Designing a minibinder against a bacterial DUF4326 domain-containing protein

The surface this binder covers on the target, a bacterial DUF4326 domain-containing protein, consists of a helix and the loop leading into it. The helix presents valine and isoleucine side chains between positively charged residues, while the loop offers leucine, proline, tryptophan and cysteine.

Target sequence: MPQRIQRKRTAGWRMPEGAVYVGRPSVYGNPFRAGVDYCWPTIRCGTTPQEVVAAFRNWIGQDTLDPWVCDRGLIVAHVKLKAALDRGDLRGRDLCCWCPLDQPCHADVLLRIANEGDQS

The starting design is an 86-residue minibinder that lays its first helix along this surface, with its second helix also reaching the site.

Starting sequence: VKLRYKELSENGKIVYNIIRAMFAKLMRFLEKSKDVKKARKMLKRIEREIEREIEEAGLSEKEVEKLRSFASELRREFEEAARRVQ

Predicted starting complex, target first:
């Protein structure tokens, strides 16, 4: 069962074999930052971790990006991340990020999407 | 002429979404302002920007044709909406 793993700075810590780093800078990174306004006319990124993850969830959950998203960086990131997800790059993989496991993280969203539909 | 998003290259998908975003903003401006004259000026700027994006994206000739056809379709929708406002 794929899990979220916290990357640590402590001596001796090594990312487990087969895990994928999904923080920045990677195609899997969350492009939304707390307290930053994006060109997103109907949805603003909030200031709490929950709100930042919710923005990520709404954005990546769209198959074809909402035409109100005008930020070129968000368009590029969306296309690249959807392509990676469609290829199955994260399917069955543990996902590693710096976020503490007791805090919201976009990696939880990626785990759900990457392993969605494997129910047959 | 029919464009299938999933079959576009990554750069083709980027250009497709840029085209949609630009026309969505144009259509909203037209709807809210009813200022057809300014909306037409915005359209001219948008069309120059779309051509630049297509030229810079390294697309196949077939993708270029599909995306230009798509932009033309959206332009026709704008023209119909502009007539209804006048």
């Amino acid at each position: 069962m794929p899990q979220r793993i916290q990357r640590k700075r402590t001596a001796g810590w090594r990312m487990p074999e087969g895990a994928v780093y999904v923080g920045r800078p990677s195609v899997y990174g969350n492009p939304f930052r707390a307290g930053v306004d994006y060109c997103w006319p109907t949805i603003r990124c909030g200031t709490t971790p929950q709100e930042v993850v919710a923005a990520f969830r709404n954005w990546i959950g769209q198959d074809t990006l909402d035409p109100w998203v005008c930020d070129r960086g968000l368009i590029v990131a969306h296309v690249k991340l959807k392509a990676a997800l469609d290829r199955g790059d994260l399917r069955g993989r543990d996902l590693c990020c710096w976020c503490p496991l007791d805090q919201p993280c976009h990696a939880d969203v990626l785990l759900r999407i990457a392993n969605e539909g494997d129910q047959s | 002429v029919k464009l299938r998003y999933k079959e576009l290259s990554e750069n083709g998908k980027i250009v497709y979404n840029i085209i949609r975003a630009m026309f969505a903003k144009l259509m909203r401006f037209l709807e809210k302002s009813k200022d057809v004259k300014k909306a037409r000026k915005m359209l001219k700027r948008i069309e120059r920007e779309i051509e630049r994006e297509i030229e810079e994206a390294g697309l196949s000739e077939k993708e270029v044709e599909k995306l230009r056809s798509f932009a033309s379709e959206l332009r026709r929708e704008f023209e119909e909406a502009a007539r209804r406002v006048q």

All structures and binding changes here come from computation, not measurement. Target residues are always labelled as such, and all other residues belong to the binder.

1. The thing to know about I14→M is that it is predicted to weaken the interaction greatly. In the starting design, I14 sits on the first helix against target V76 and V79. With methionine, the binder has no reliable placement, so there are no new contacts to inspect. A compact, branched side chain may fit those valines better than a long, flexible one.

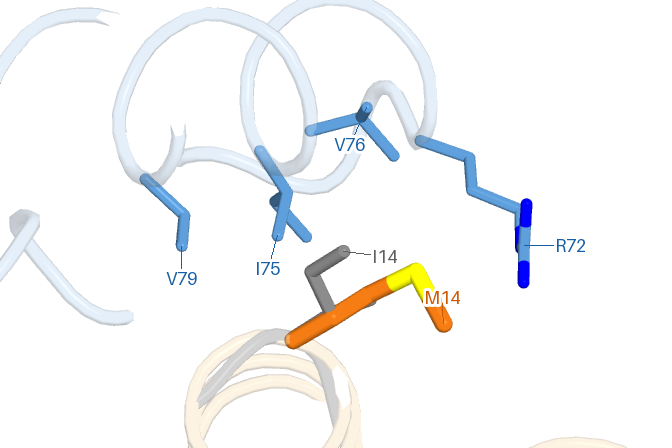
I14→M overlaid on the earlier pose, with the old side chain in gray, the new one in orange, and target R72, I75, V76 and V79 in blue. Throughout, dashed lines are the polar contacts of just the one model drawn; the text counts only contacts that most of the models share.

2. Here's the takeaway for E10→H, A24→V and K25→R together: predicted binding deteriorates sharply. Beforehand, E10 rests on target V79 and forms a salt bridge with target R87, A24 meets target P67, and K25 grazes target W68 and C70. The mutant cannot be placed with confidence, and the blame cannot be divided among these first-helix substitutions.

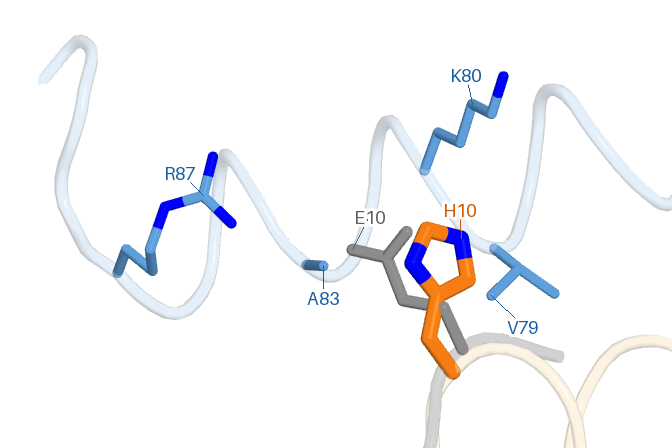
E10→H beside target V79, K80, A83 and R87.

3. Predicted affinity with Y5→W is compromised. Y5, in a binder loop, only brushes target D63, T64 and V79. Tryptophan keeps just the faint touch on target D63, while I18 picks up target I75. Such small shifts do not clearly explain the loss.

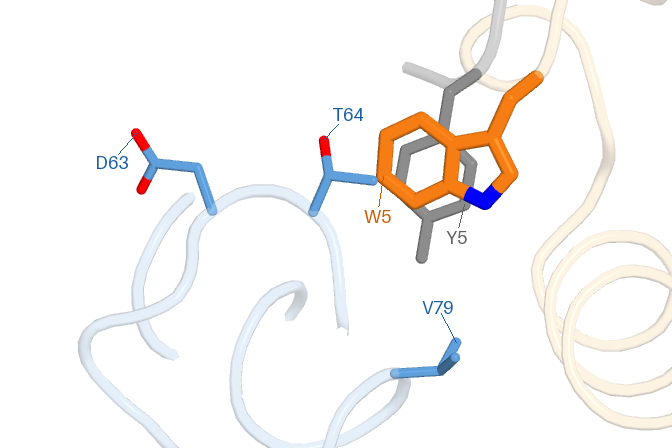
Y5→W near target D63, T64 and V79.

4. Flagging I14→F, N17→F and R20→I: the modelled complex is much looser than the running best. N17 originally lies against target L65 and I75, and R20 hydrogen-bonds to the backbone of target L65 while leaning on target P67. No dependable pose emerges for the mutant. An isoleucine side chain cannot make that hydrogen bond, though either new ring could also be responsible.

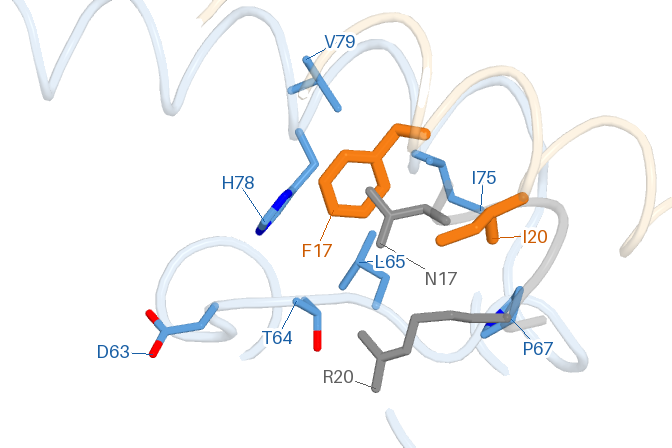
N17→F and R20→I with nearby target residues, including L65, P67 and I75.

5. R28→H goes down as a better binder in the prediction. Arginine, far along the first helix, contacts target W68, whereas histidine contacts both target W40 and W68. A compact ring plausibly settles against the tryptophans more easily than a long, charged chain. This mutant becomes the running best, and H28 is carried forward.

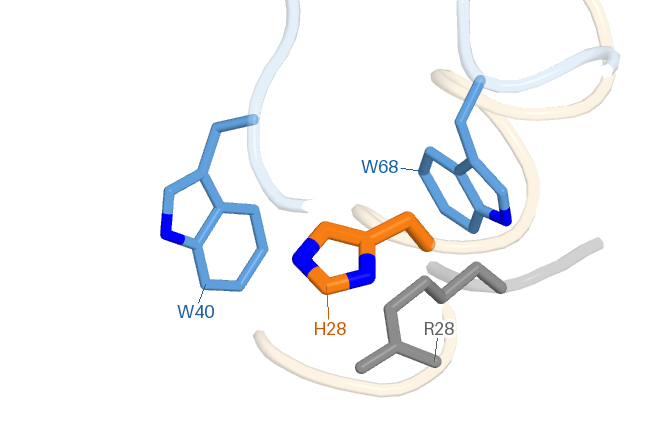
R28→H with target W40 and W68.

6. The thing to know about I18→F is that it leaves the computed interaction about where it was. Isoleucine, midway along the first helix, presses against target R72, while phenylalanine only skims target I75. The larger side chain finds little to hold in this mutant, and the running best is unchanged.

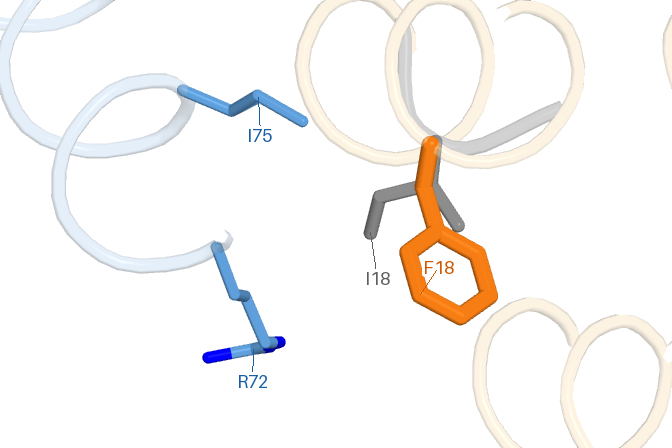
I18→F next to target R72 and I75.

7. Here's the takeaway for I14→M, now alongside H28: expected binding falls steeply. The contacts with target V76 and V79 again give way to an uncertain placement. The gain at position 28 apparently cannot make up for methionine here.

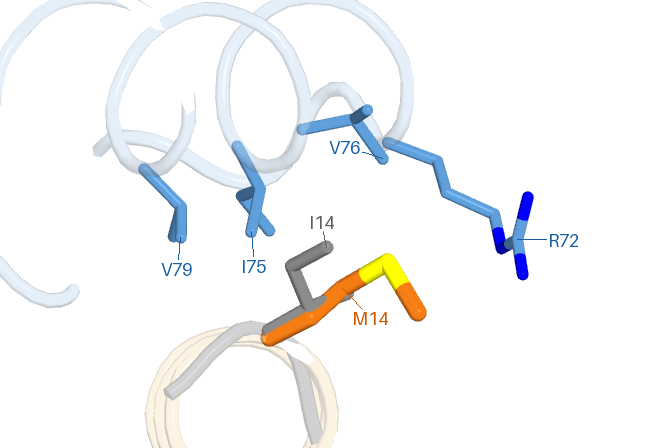
I14→M with target R72, I75, V76 and V79.

8. Predicted affinity with I14→M, I18→F and K25→R is badly compromised. In the running best, I14 meets the target valines, I18 meets target R72, and K25 has no consistent partner. The mutant has no convincing bound arrangement. Methionine at position 14 does this by itself, so the result says little about the other two substitutions.

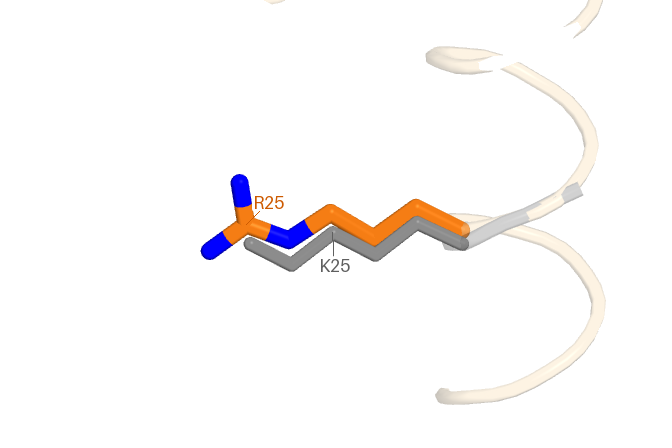
K25→R overlaid on the earlier pose, with no target residue near enough to draw.

9. Flagging E10→Y: it is predicted to be far looser than the running best. Glutamate lies against target V79, and tyrosine keeps that contact while adding target K80, so packing alone does not explain the drop. One possibility is that a negative charge is valuable this close to target K80 and R87.

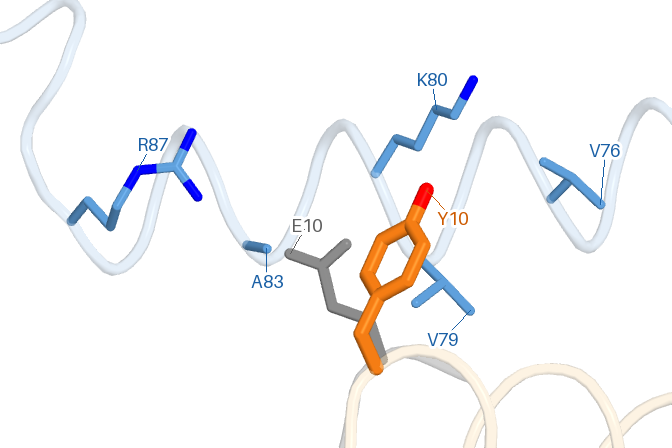
E10→Y among target V76, V79, K80, A83 and R87.

10. A21→F is modelled as a much worse binder. Both side chains reach target C70 from the first helix. With phenylalanine, however, N17 loses target L65 and A24 loses target P67, although K25 gains target W40. The bulky ring probably changes how the helix sits on the target loop, where alanine allows a close approach.

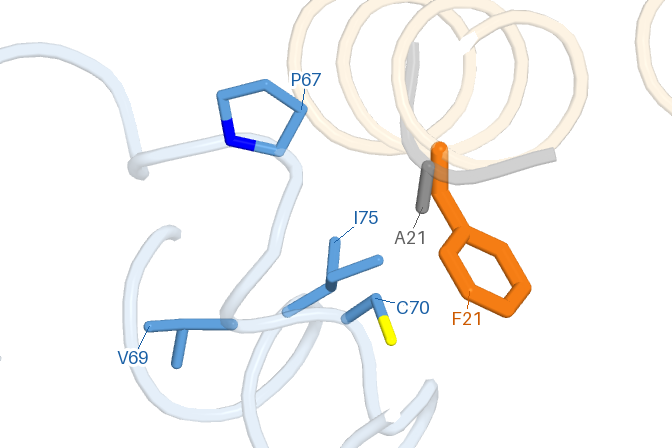
A21→F beside target P67, V69, C70 and I75.

11. The thing to know about I14→Y is that it severely weakens the predicted interaction. Isoleucine's packing against target V76 and V79 is replaced by no trustworthy pose at all. A broad ring with a polar tip may be too much for this small hydrophobic patch.

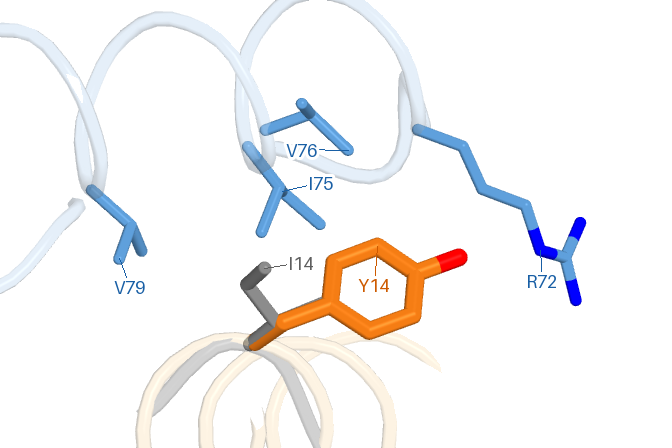
I14→Y facing target R72, I75, V76 and V79.

12. Here's the takeaway for E10→S, I18→V and A24→L: computed binding deteriorates by a wide margin. Serine hardly reaches target V79, and valine only grazes target R72 and I75, so both shortened side chains give up packing. Leucine keeps alanine's contact with target P67. Thinner packing and the missing charge are reasonable suspects, but neither is tested separately here.

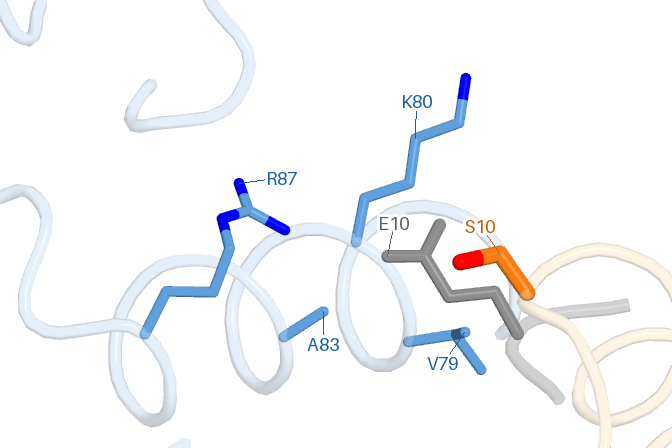
E10→S with target V79, K80, A83 and R87.

13. Expected affinity with I14→W is heavily compromised. Once more, replacing the isoleucine that sits on target V76 and V79 leaves the binder without a credible position. Methionine, tyrosine and tryptophan each do this alone, which suggests that shape matters here as well as hydrophobicity.

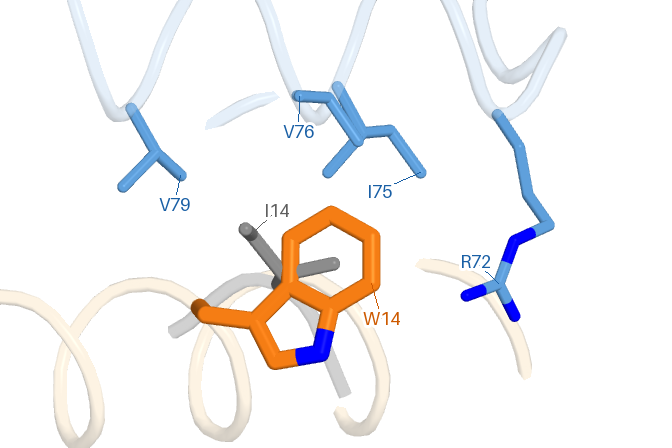
I14→W near target R72, I75, V76 and V79.

14. Flagging I18→F, K25→R and E53→D: the prediction is tighter than the running best. F18 now covers target R72, I75 and V76, where isoleucine meets only the arginine, and R25 reaches target C70, where lysine has no steady partner. On the second helix, D53 keeps the salt bridge to target R72 and E49 adds another. Meanwhile, E10 lets go of target V79, and N17 of target L65. Since I18→F alone is neutral, the substitutions may cooperate, but none can take individual credit. All three join H28 in the new running best.

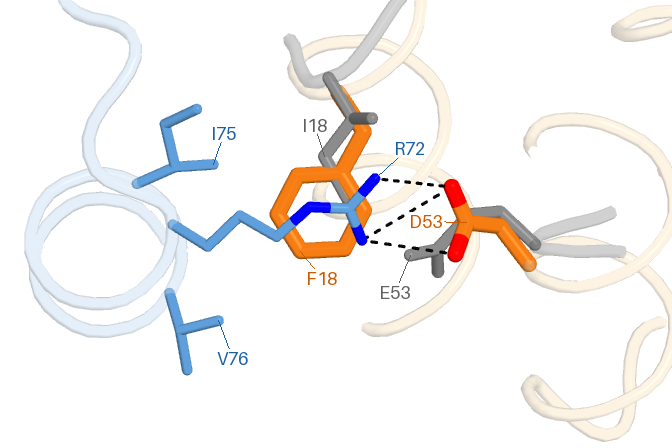
I18→F and E53→D around target R72, I75 and V76.

15. E10→R, N17→F and R20→K together make a far worse binder by prediction. In the running best, E10 forms a salt bridge with target K80, N17 touches target I75, and R20 holds target L65 and P67. The mutant's pose is unresolved. Reversing the charge beside target K80 could cause repulsion, though the other substitutions may contribute.

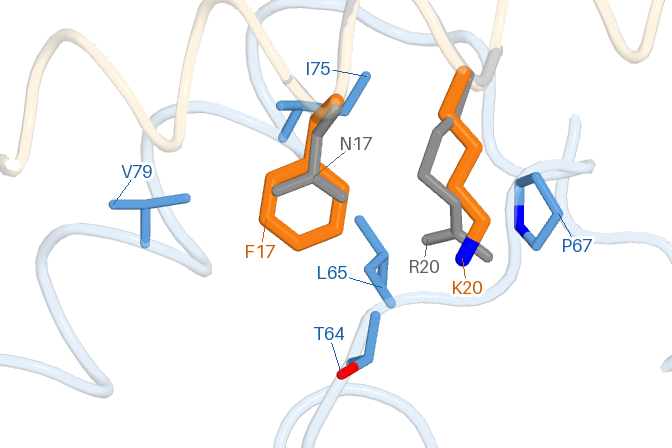
N17→F and R20→K overlaid on the earlier pose, with target T64, L65, P67, I75 and V79.

16. The thing to know about F18→M is that it weakens the modelled interaction. Methionine retains target R72 but loses target I75 and V76, and the salt bridge from E49 to target R72 disappears. E10 regaining target V79 does not compensate. In this setting, the ring seems to span the patch better than a flexible chain does.

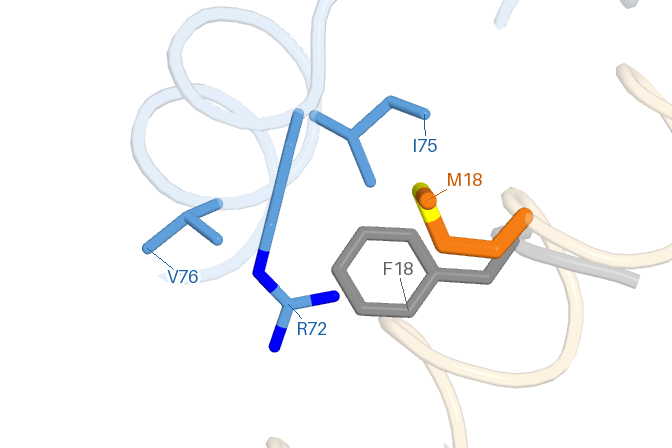
F18→M against target R72, I75 and V76.

17. Here's the takeaway for F18→V, E49→L and D53→N: predicted binding drops a long way. Valine makes only glancing contact with target R72 and I75, leucine has no stable partner, and asparagine offers target R72 a hydrogen bond in place of a salt bridge. E10 and N17 recover target V79 and L65, respectively. Removing the ring and both negative charges around the target arginine probably outweighs those gains.

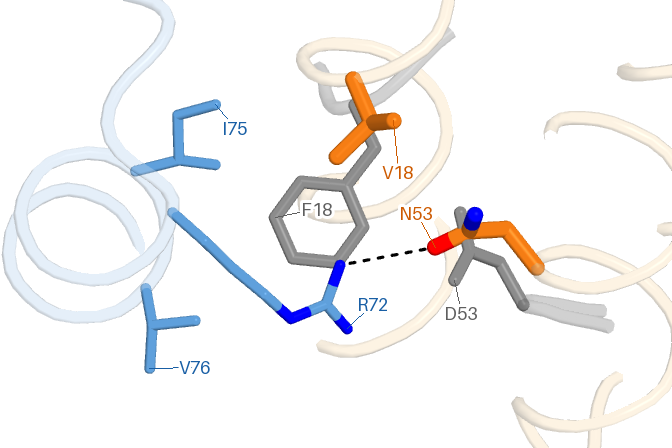
F18→V and D53→N with target R72, I75 and V76.

18. H28→F goes down as a roughly neutral change in the prediction. In the running best, histidine now contacts only target W68, and phenylalanine adds target W40 without a clear benefit. Either ring appears acceptable, and H28 stays.

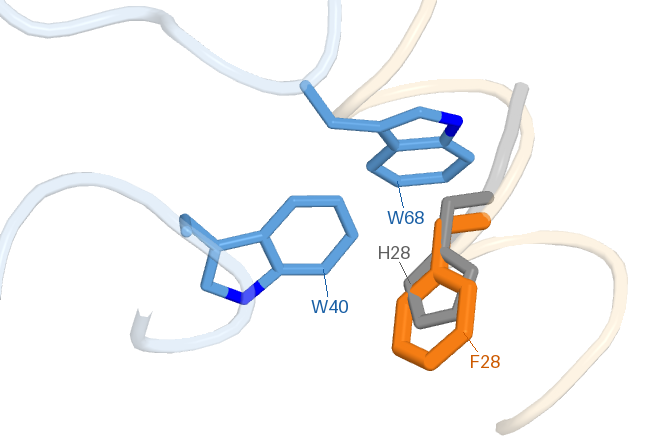
H28→F beside target W40 and W68.

The best design overall is mutant 14, which carries I18→F, K25→R, R28→H and E53→D. It is predicted to bind far better than the starting design, and its interface is modelled with confidence.

Final sequence: VKLRYKELSENGKIVYNFIRAMFARLMHFLEKSKDVKKARKMLKRIEREIERDIEEAGLSEKEVEKLRSFASELRREFEEAARRVQ

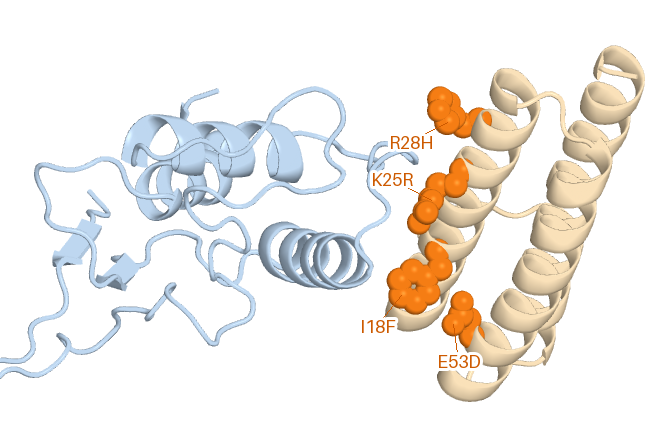
The whole final complex, with the target in pale blue, the binder in pale orange, and side chains that differ from the start as orange spheres.

Along the target helix, the predictions favor isoleucine at binder position 14 against target V76 and V79, and glutamate at position 10 near target K80. Around target R72, they favor phenylalanine at position 18 in combination with acidic side chains at 49 and 53. K13 and N17 add contacts with target V79 and I75, though neither is tested alone.

Along the target loop, the favored design has a small alanine at position 21 facing target C70, and a ring at 28, histidine or phenylalanine, against target W68. It also uses R20 to hydrogen-bond to the backbone of target L65, A24 to meet target P67, and R25 to reach target C70, although these three change only in combinations.

The predictions argue against longer or aromatic side chains at position 14, a bulky ring at 21, losing the negative charge at 10, and stripping away the ring and acids that surround target R72.